The target is exosome complex component CSL4 from Eimeriidae.

Target sequence: MPVVRTPGELLGSASAFSPGEGVYQKGGDLRASAVGIEKVSPPPNNRGLPVLSILRAAQSRAAVARVGSLVLGQVTAVNRMLVEVAVLAVDGHVLPEPYKGAIRAQDVRETIVENFDIAECFQPSDVVRAEVLSADGRVYLLGTAADDLGVLCADSKAGGALQPVSALLMRCSLTGQLERRKVARPPGV

Starting minibinder sequence: HKKKIMEWLLEMVDEFIKNYNPGSSKEAPVILLSYLLKSAMRLAENEENRKLVLEEAEKVKEKVLG

Modelled complex:
């Protein structure tokens, strides 16, 4: 669990770090000037000291998702009841590290029909656009019920790329064969 | 139809690189951006659209891969 820092809190020595955003120097000490979590970055152009920063709530909003946030992620596993996702970006901001996400079978579409097969919606390595349904646990619960959520990019089993054809189908660029996906479509398409 | 989807993907790339922190890890961004650009290129129907995707790829190279 990341440690939240508060303004005035001692973070380190100016002899070991350069002050970055949310950090100020007072004498030989670096202190937080904002509420947030510490981040150490490499020095610019590999010259000088590593940069110590505070990621504020506004700056780290992409790292702290809320219900309704939009995420981009990559599917890591597909099970009968659950799709596991590595969340890479939240609300257009790259996360410092990938976060765990999951799409439950009931959250893929607005309604679940008999004979629903989650593997016809997602496959490992697919890039997906999803919304956060819950962020209170160790895993973001995600949904793809809206038409503009679902698979953005996918590889074909035949080795080519899939191209969207409809809300339900993608076509392999190499063979022309169709694969089923829950396809994300832009508004007005 | 394909042009609208291509443009939507390029808009996501633009948003991503505008918000990219140069001190951040590059591995996850490169994976995501590569998929978005590859998909956009596959949707480009003519030379003009392919040029748009290539120009976006140069922005990524400059801002992320630097």
């Amino acid at each position: 669990m990341p440690v939240v820092r508060t303004p005035g809190e001692l973070l380190g020595s100016a002899s070991a770090f350069s002050p970055g955003e949310g950090v100020y120097q007072k004498g030989g000490d670096l202190r937080a000037s904002a509420v947030g979590i510490e981040k150490v970055s490499p020095p610019p152009n590999n010259r000088g000291l590593p940069v110590l920063s505070i990621l504020r709530a506004a700056q780290s909003r992409a790292a702290v998702a809320r219900v309704g946030s939009l995420v981009l992620g990559q599917v890591t596993a597909v099970n009968r009841m659950l799709v596991e996702v590595a969340v890479l970006a939240v609300d257009g901001h790259v996360l410092p590290e990938p976060y765990k996400g999951a799409i439950r079978a009931q959250d893929v579409r607005e309604t679940i029909v008999e004979n629903f097969d989650i593997a016809e919606c997602f496959q490992p390595s697919d890039v997906v656009r999803a919304e956060v349904l819950s962020a209170d646990g160790r895993v973001y619960l995600l949904g793809t019920a809206a038409d503009d959520l679902g698979v953005l990019c996918a590889d074909s089993k035949a080795g080519g790329a899939l191209q969207p054809v409809s809300a339900l189908l993608m076509r392999c660029s190499l063979t022309g064969q169709l694969e089923r996906r829950k396809v994300a479509r832009p508004p007005g398409v | 139809h394909k042009k609208k989807i291509m443009e939507w993907l390029l808009e996501m790339v633009d948003e991503f690189i505008k918000n990219y922190n140069p001190g951040s890890s590059k591995e996850a961004p490169v994976i995501l951006l590569s998929y978005l650009l590859k998909s956009a290129m596959r949707l480009a129907e003519n030379e003009e659209n392919r040029k748009l995707v290539l120009e976006e790829a140069e922005k990524v190279k400059e801002k992320v891969l630097g």

All structures here are predicted, and every effect on binding is computed from the modelled interface rather than measured.

The first variant changes the binder's serine 24 to tyrosine, and predicted binding stays about the same. Ser24 sits in the loop between the first and second helices and has no consistent contact with the target. The tyrosine reaches the target's Pro96, but this extra touch appears to add little, so the starting design remains the parent.

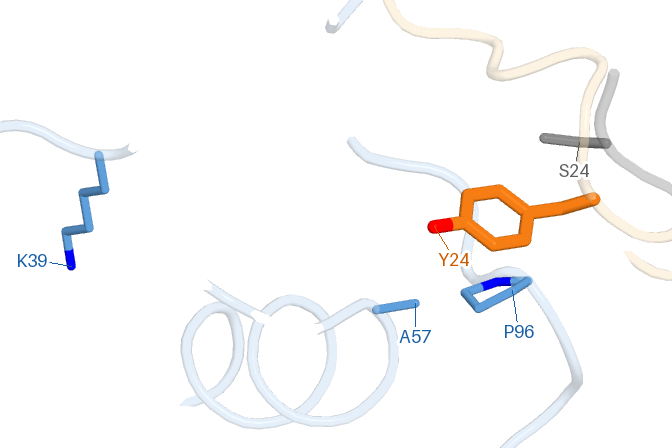
Serine 24 to tyrosine, with the old side chain in gray, the new one in orange, and target residues Lys39, Ala57 and Pro96 in blue. Only one of the repeated predictions is pictured each time, with dashes for its possible hydrogen bonds; the discussion ignores those that don't recur across predictions.

Mutating isoleucine 5 to tyrosine, in the binder's first helix, gives a large predicted gain. The isoleucine rests against the target's Pro164 and Pro186. Tyrosine keeps both and extends to Arg185 and Val189, while the binder's Leu43 picks up a contact with the target's Gln163. Aromatic rings often sit well against prolines, and this longer side chain with its polar tip probably spans the target's loops better. The variant becomes the parent.

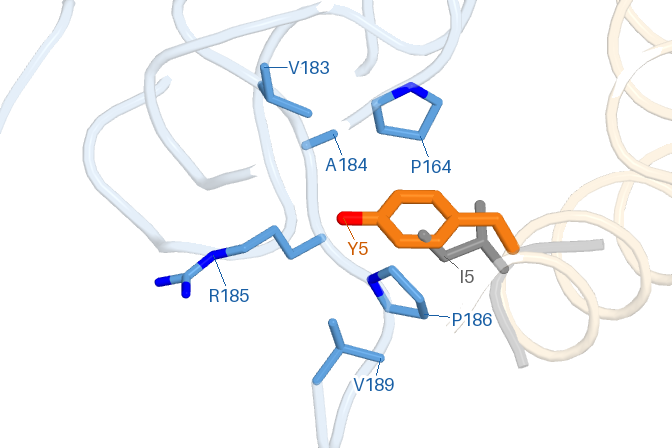
Isoleucine 5 to tyrosine, with target residues including Pro164, Arg185, Pro186 and Val189.

One turn along the same helix, tryptophan 8 to leucine causes a large predicted loss. In the parent, Trp8 lies against the target's Arg129, Asp148, Leu152, Ala184, Arg185 and Pro186. With leucine, the binder can no longer be placed reliably on the target. A short, branched side chain presumably cannot cover the surface that the broad indole ring does, and Trp8 stays.

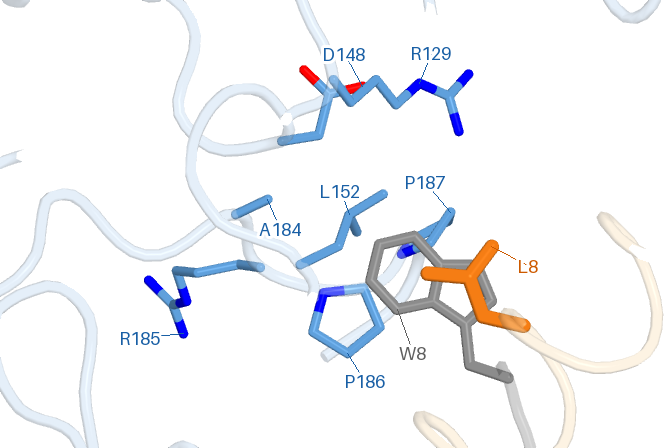
Tryptophan 8 to leucine, with the target's Arg129, Asp148, Leu152 and Ala184 through Pro187.

Changing the binder's lysine 4 to arginine makes no appreciable difference to the prediction. Lys4, near the start of the first helix, touches the target's terminal Val189. Arginine preserves the positive charge and that contact and also meets Pro186, apparently to little effect. The parent keeps its lysine.

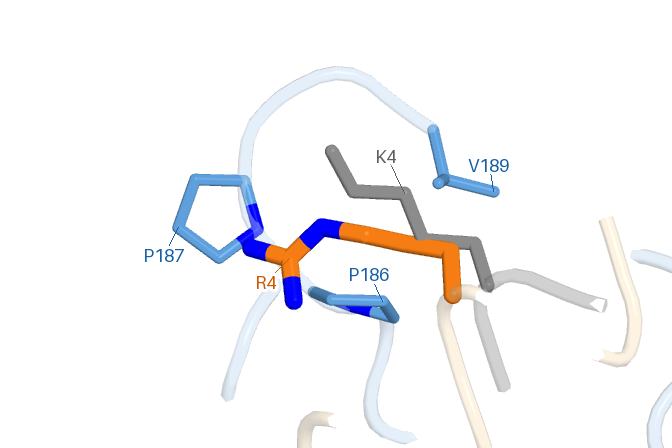
Lysine 4 to arginine, shown with target residues Pro186, Pro187 and Val189.

At the other end of the first helix, asparagine 19 to aspartate brings a predicted loss. Asn19 sits against the target's Gly92 and His93 and forms a hydrogen bond with the Gly92 backbone. Aspartate retains only the His93 contact, although the binder's Met12 now touches the target's Arg129. Giving up the amide, which can donate a hydrogen bond where a carboxylate cannot, may be what costs this particular parent. The mutation is dropped.

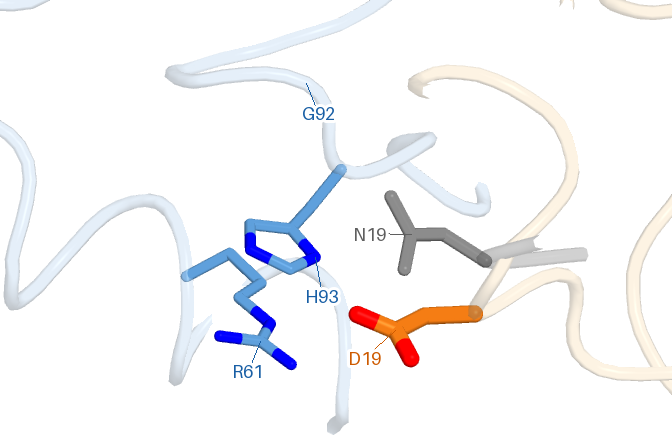
Asparagine 19 to aspartate, with the target's Arg61, Gly92 and His93.

The next variant takes the binder's tryptophan 8 to methionine, and the result is a predicted loss. Methionine still reaches the target's Leu152, Ala184 and Pro186 but gives up Arg129, Asp148 and Arg185. Its flexible chain seems to replace only part of the ring's surface. A hydrogen bond gained between the binder's Tyr35 and the backbone of the target's Asp155 does not make up the difference, and the parent stands.

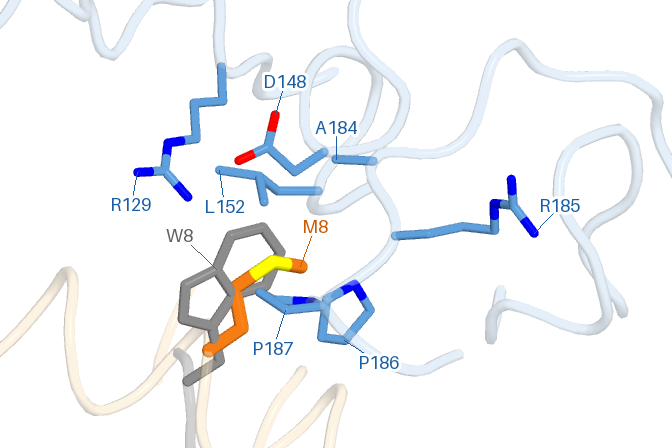
Tryptophan 8 to methionine, with target residues including Arg129, Leu152, Ala184 and Pro186.

Mutating tryptophan 8 to glutamine also gives a predicted loss. Of the tryptophan's partners on the target, glutamine keeps just Leu152 and Pro186. This polar side chain still does less harm than leucine, which suggests that reach and shape matter here beyond simple hydrophobicity. Trp8 is retained.

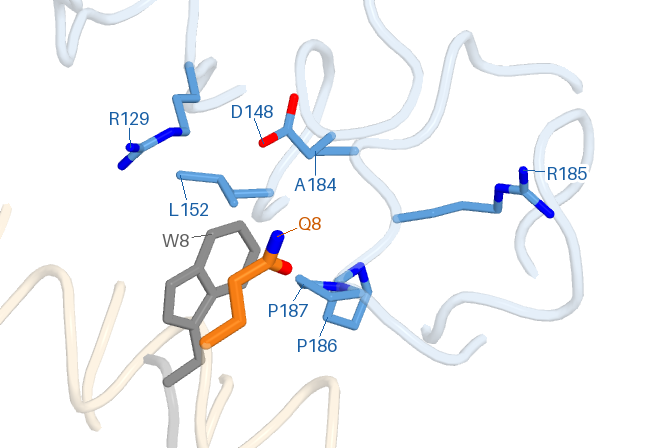
Tryptophan 8 to glutamine, with target residues including Asp148, Leu152, Arg185 and Pro186.

In the binder's second helix, tyrosine 35 to arginine yields a predicted gain. In the parent, Tyr35 simply leans on the target's Val127. Arginine keeps that contact and adds a salt bridge with Asp155 and a hydrogen bond to the backbone of Ser125. The likely advantage is a match to a mixed surface, with an aliphatic stem for the valine and a charged tip for the polar groups nearby. Arg35 joins Tyr5 in the new parent.

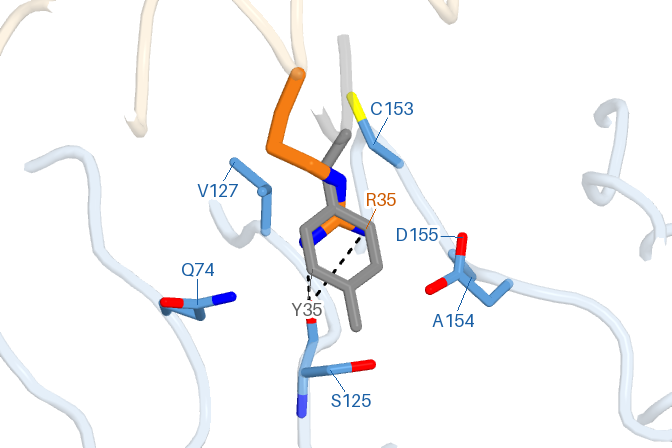
Tyrosine 35 to arginine, with target residues including Ser125, Val127 and Asp155.

A charge reversal on the binder, lysine 4 to glutamate, leaves predicted binding essentially unchanged. Glutamate touches the target's Val189 just as lysine does, so the sign of the charge seems unimportant at this edge of the interface. The mutation is not carried forward.

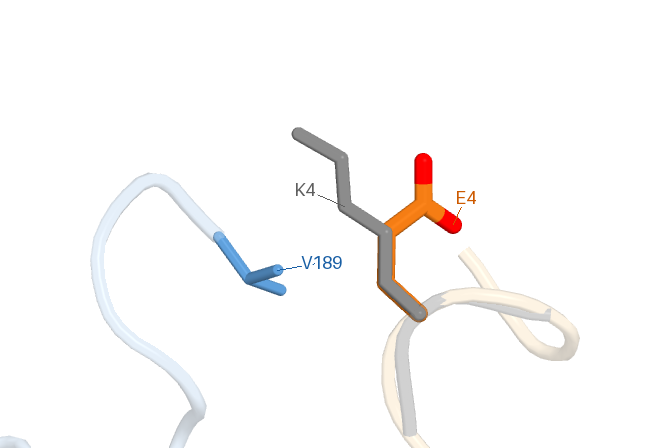
Lysine 4 to glutamate, with the old binder overlaid on the new pose and the target's Val189 drawn.

Changing the binder's tyrosine 5 to phenylalanine produces a large predicted loss. Only a hydroxyl group is removed, yet the ring loses the target's Pro164, Arg185 and Val189 and holds on to Pro186 alone. An aromatic ring is evidently not enough. Tyr5 shows no hydrogen bond to the target in the parent, so the hydroxyl may act by adding reach or by settling the ring's position. The tyrosine stays.

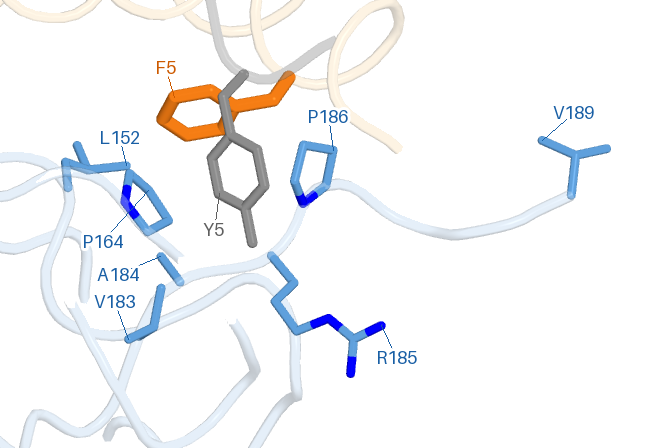
Tyrosine 5 to phenylalanine, with target residues including Pro164, Arg185, Pro186 and Val189.

With tryptophan 8 to aspartate, the binder suffers a large predicted loss. No dependable bound arrangement emerges, so there are no new contacts to interpret. Aspartate is probably too short to fill the space left by the ring, and it would bring a negative charge near the target's Leu152 and Asp148. The variant is set aside.

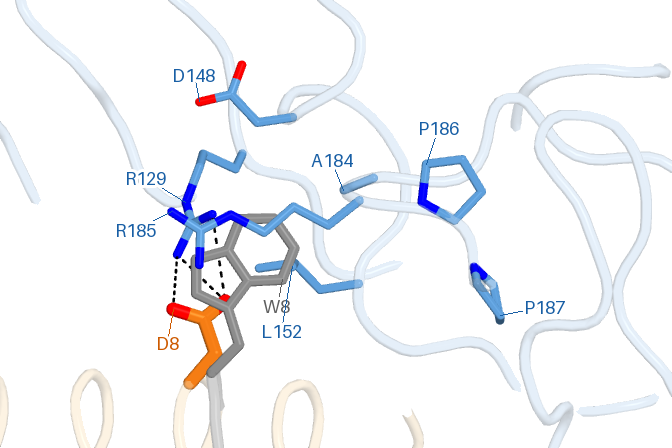
Tryptophan 8 to aspartate, with the target's Arg129, Asp148, Leu152 and Ala184 through Pro187.

Mutating leucine 43 to asparagine, in the second helix, leads to a large predicted loss. Leu43 rests on the target's Gln163, whereas asparagine only grazes Gln163 and Pro164. The binder's Tyr5 is affected too, gaining a hydrogen bond to the backbone of the target's Leu152 but losing Arg185 and Val189. The nonpolar leucine may therefore both contact the target and help position the first helix, and it is kept.

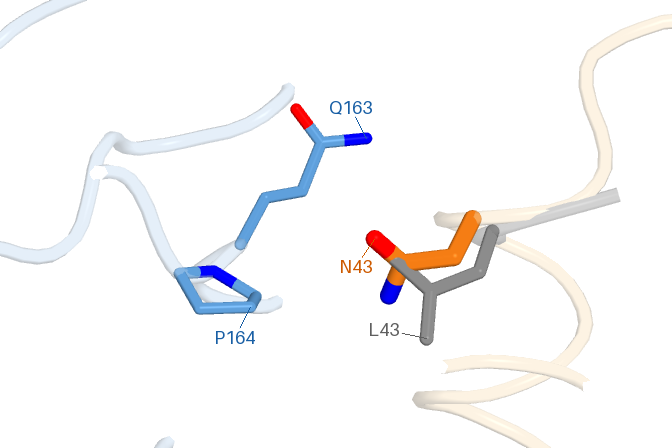
Leucine 43 to asparagine, shown with target residues Gln163 and Pro164.

Trimming the binder's lysine 4 to alanine is neutral in the prediction. Lysine's contact with the target's Val189 gives way to faint brushes with Pro186 and Val189. Since most of the side chain can go without evident cost, it probably contributes little. The parent is unchanged.

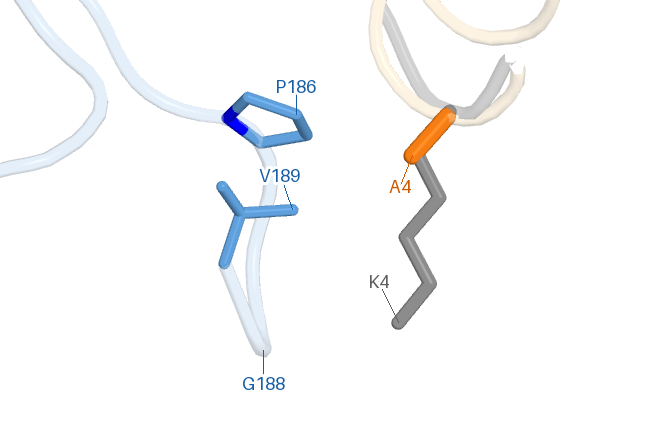
Lysine 4 to alanine, with the target's Pro186, Gly188 and Val189.

Asparagine 19 to aspartate returns, now on the parent carrying Arg35, and this time predicted binding holds about level. The hydrogen bond to the target's Gly92 disappears again, leaving only a light touch on His93. The binder's Met12 gains the target's Arg129, while its Leu32 and Leu43 lose the target's Leu72 and Gln163, respectively. These contacts do not explain the milder outcome, but the comparison warns that a mutation's effect can vary with the parent. Asn19 remains.

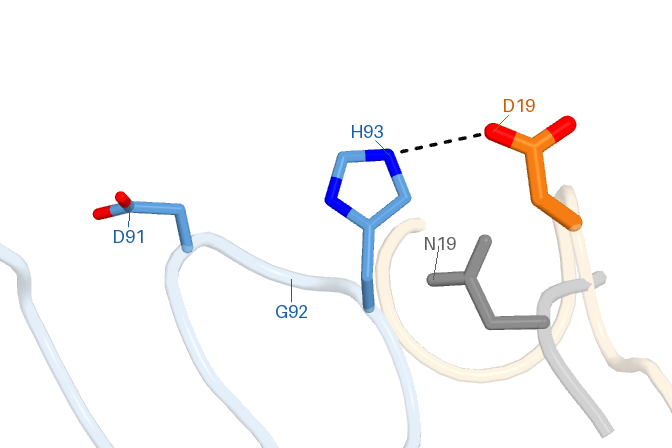
Asparagine 19 to aspartate, with the target's Asp91, Gly92 and His93.

In the first helix, phenylalanine 16 to isoleucine gives a predicted gain. Phe16 lies against the target's Leu72, Ala89 and Val94, whereas isoleucine makes only marginal contact with Leu72, Gly92 and Val94. The contacts alone do not account for the gain, though a smaller hydrophobic residue might let the surrounding surfaces fit together more easily. Ile16 is carried forward in the new parent.

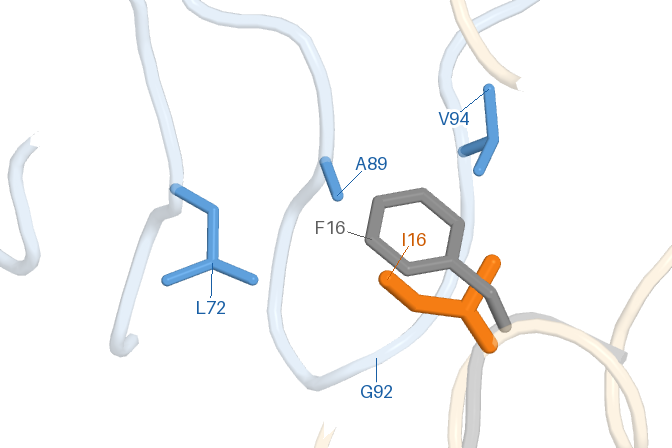
Phenylalanine 16 to isoleucine, with target residues Leu72, Ala89, Gly92 and Val94.

Changing proline 29 to alanine, early in the second helix, results in a predicted gain. Both residues touch the target's Val94, and the differences appear in the binder's preceding loop. Ser24 now rests on Val94 and hydrogen bonds to its backbone, and Ser25 forms a backbone-to-backbone hydrogen bond with the target's Leu95. Removing proline's rigid ring plausibly lets the loop settle against the target. The mutation is kept.

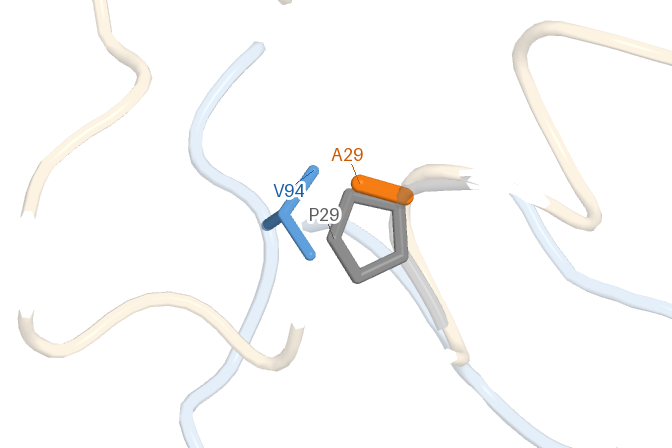
Proline 29 to alanine, shown with the target's Val94.

The best design overall combines Tyr5, Ile16, Ala29 and Arg35. It shows a large predicted gain over the start, and its interface is modelled with confidence.

Final sequence: HKKKYMEWLLEMVDEIIKNYNPGSSKEAAVILLSRLLKSAMRLAENEENRKLVLEEAEKVKEKVLG

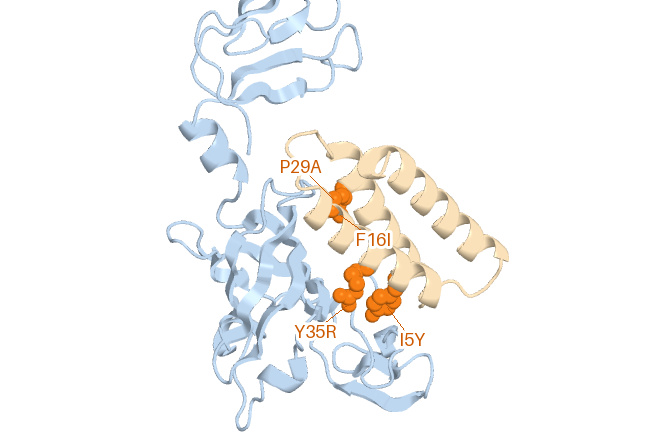
The whole final complex, with the target in pale blue, the binder in pale orange and the side chains that differ from the start as orange spheres.

Against this target, the predictions favor a binder anchored by tyrosine at position 5 and tryptophan at position 8, which together cover the target's Leu152, Pro164 and the C-terminal stretch around Pro186. In the second helix they favor arginine at 35, pairing with the target's Asp155 and the Ser125 backbone, and a nonpolar leucine at 43 beside Gln163 and Pro164. Near the target's loop from Gly92 to Pro96, they prefer isoleucine to phenylalanine at binder position 16 and alanine to proline at 29, with the binder's loop hydrogen bonding to the target's backbone. Asparagine is the safer choice at binder position 19, while position 4 tolerates either charge or a small side chain. The changes to avoid, as modelled, are a smaller residue at 8, especially leucine or aspartate, removal of the hydroxyl at 5, and a short polar residue such as asparagine at 43.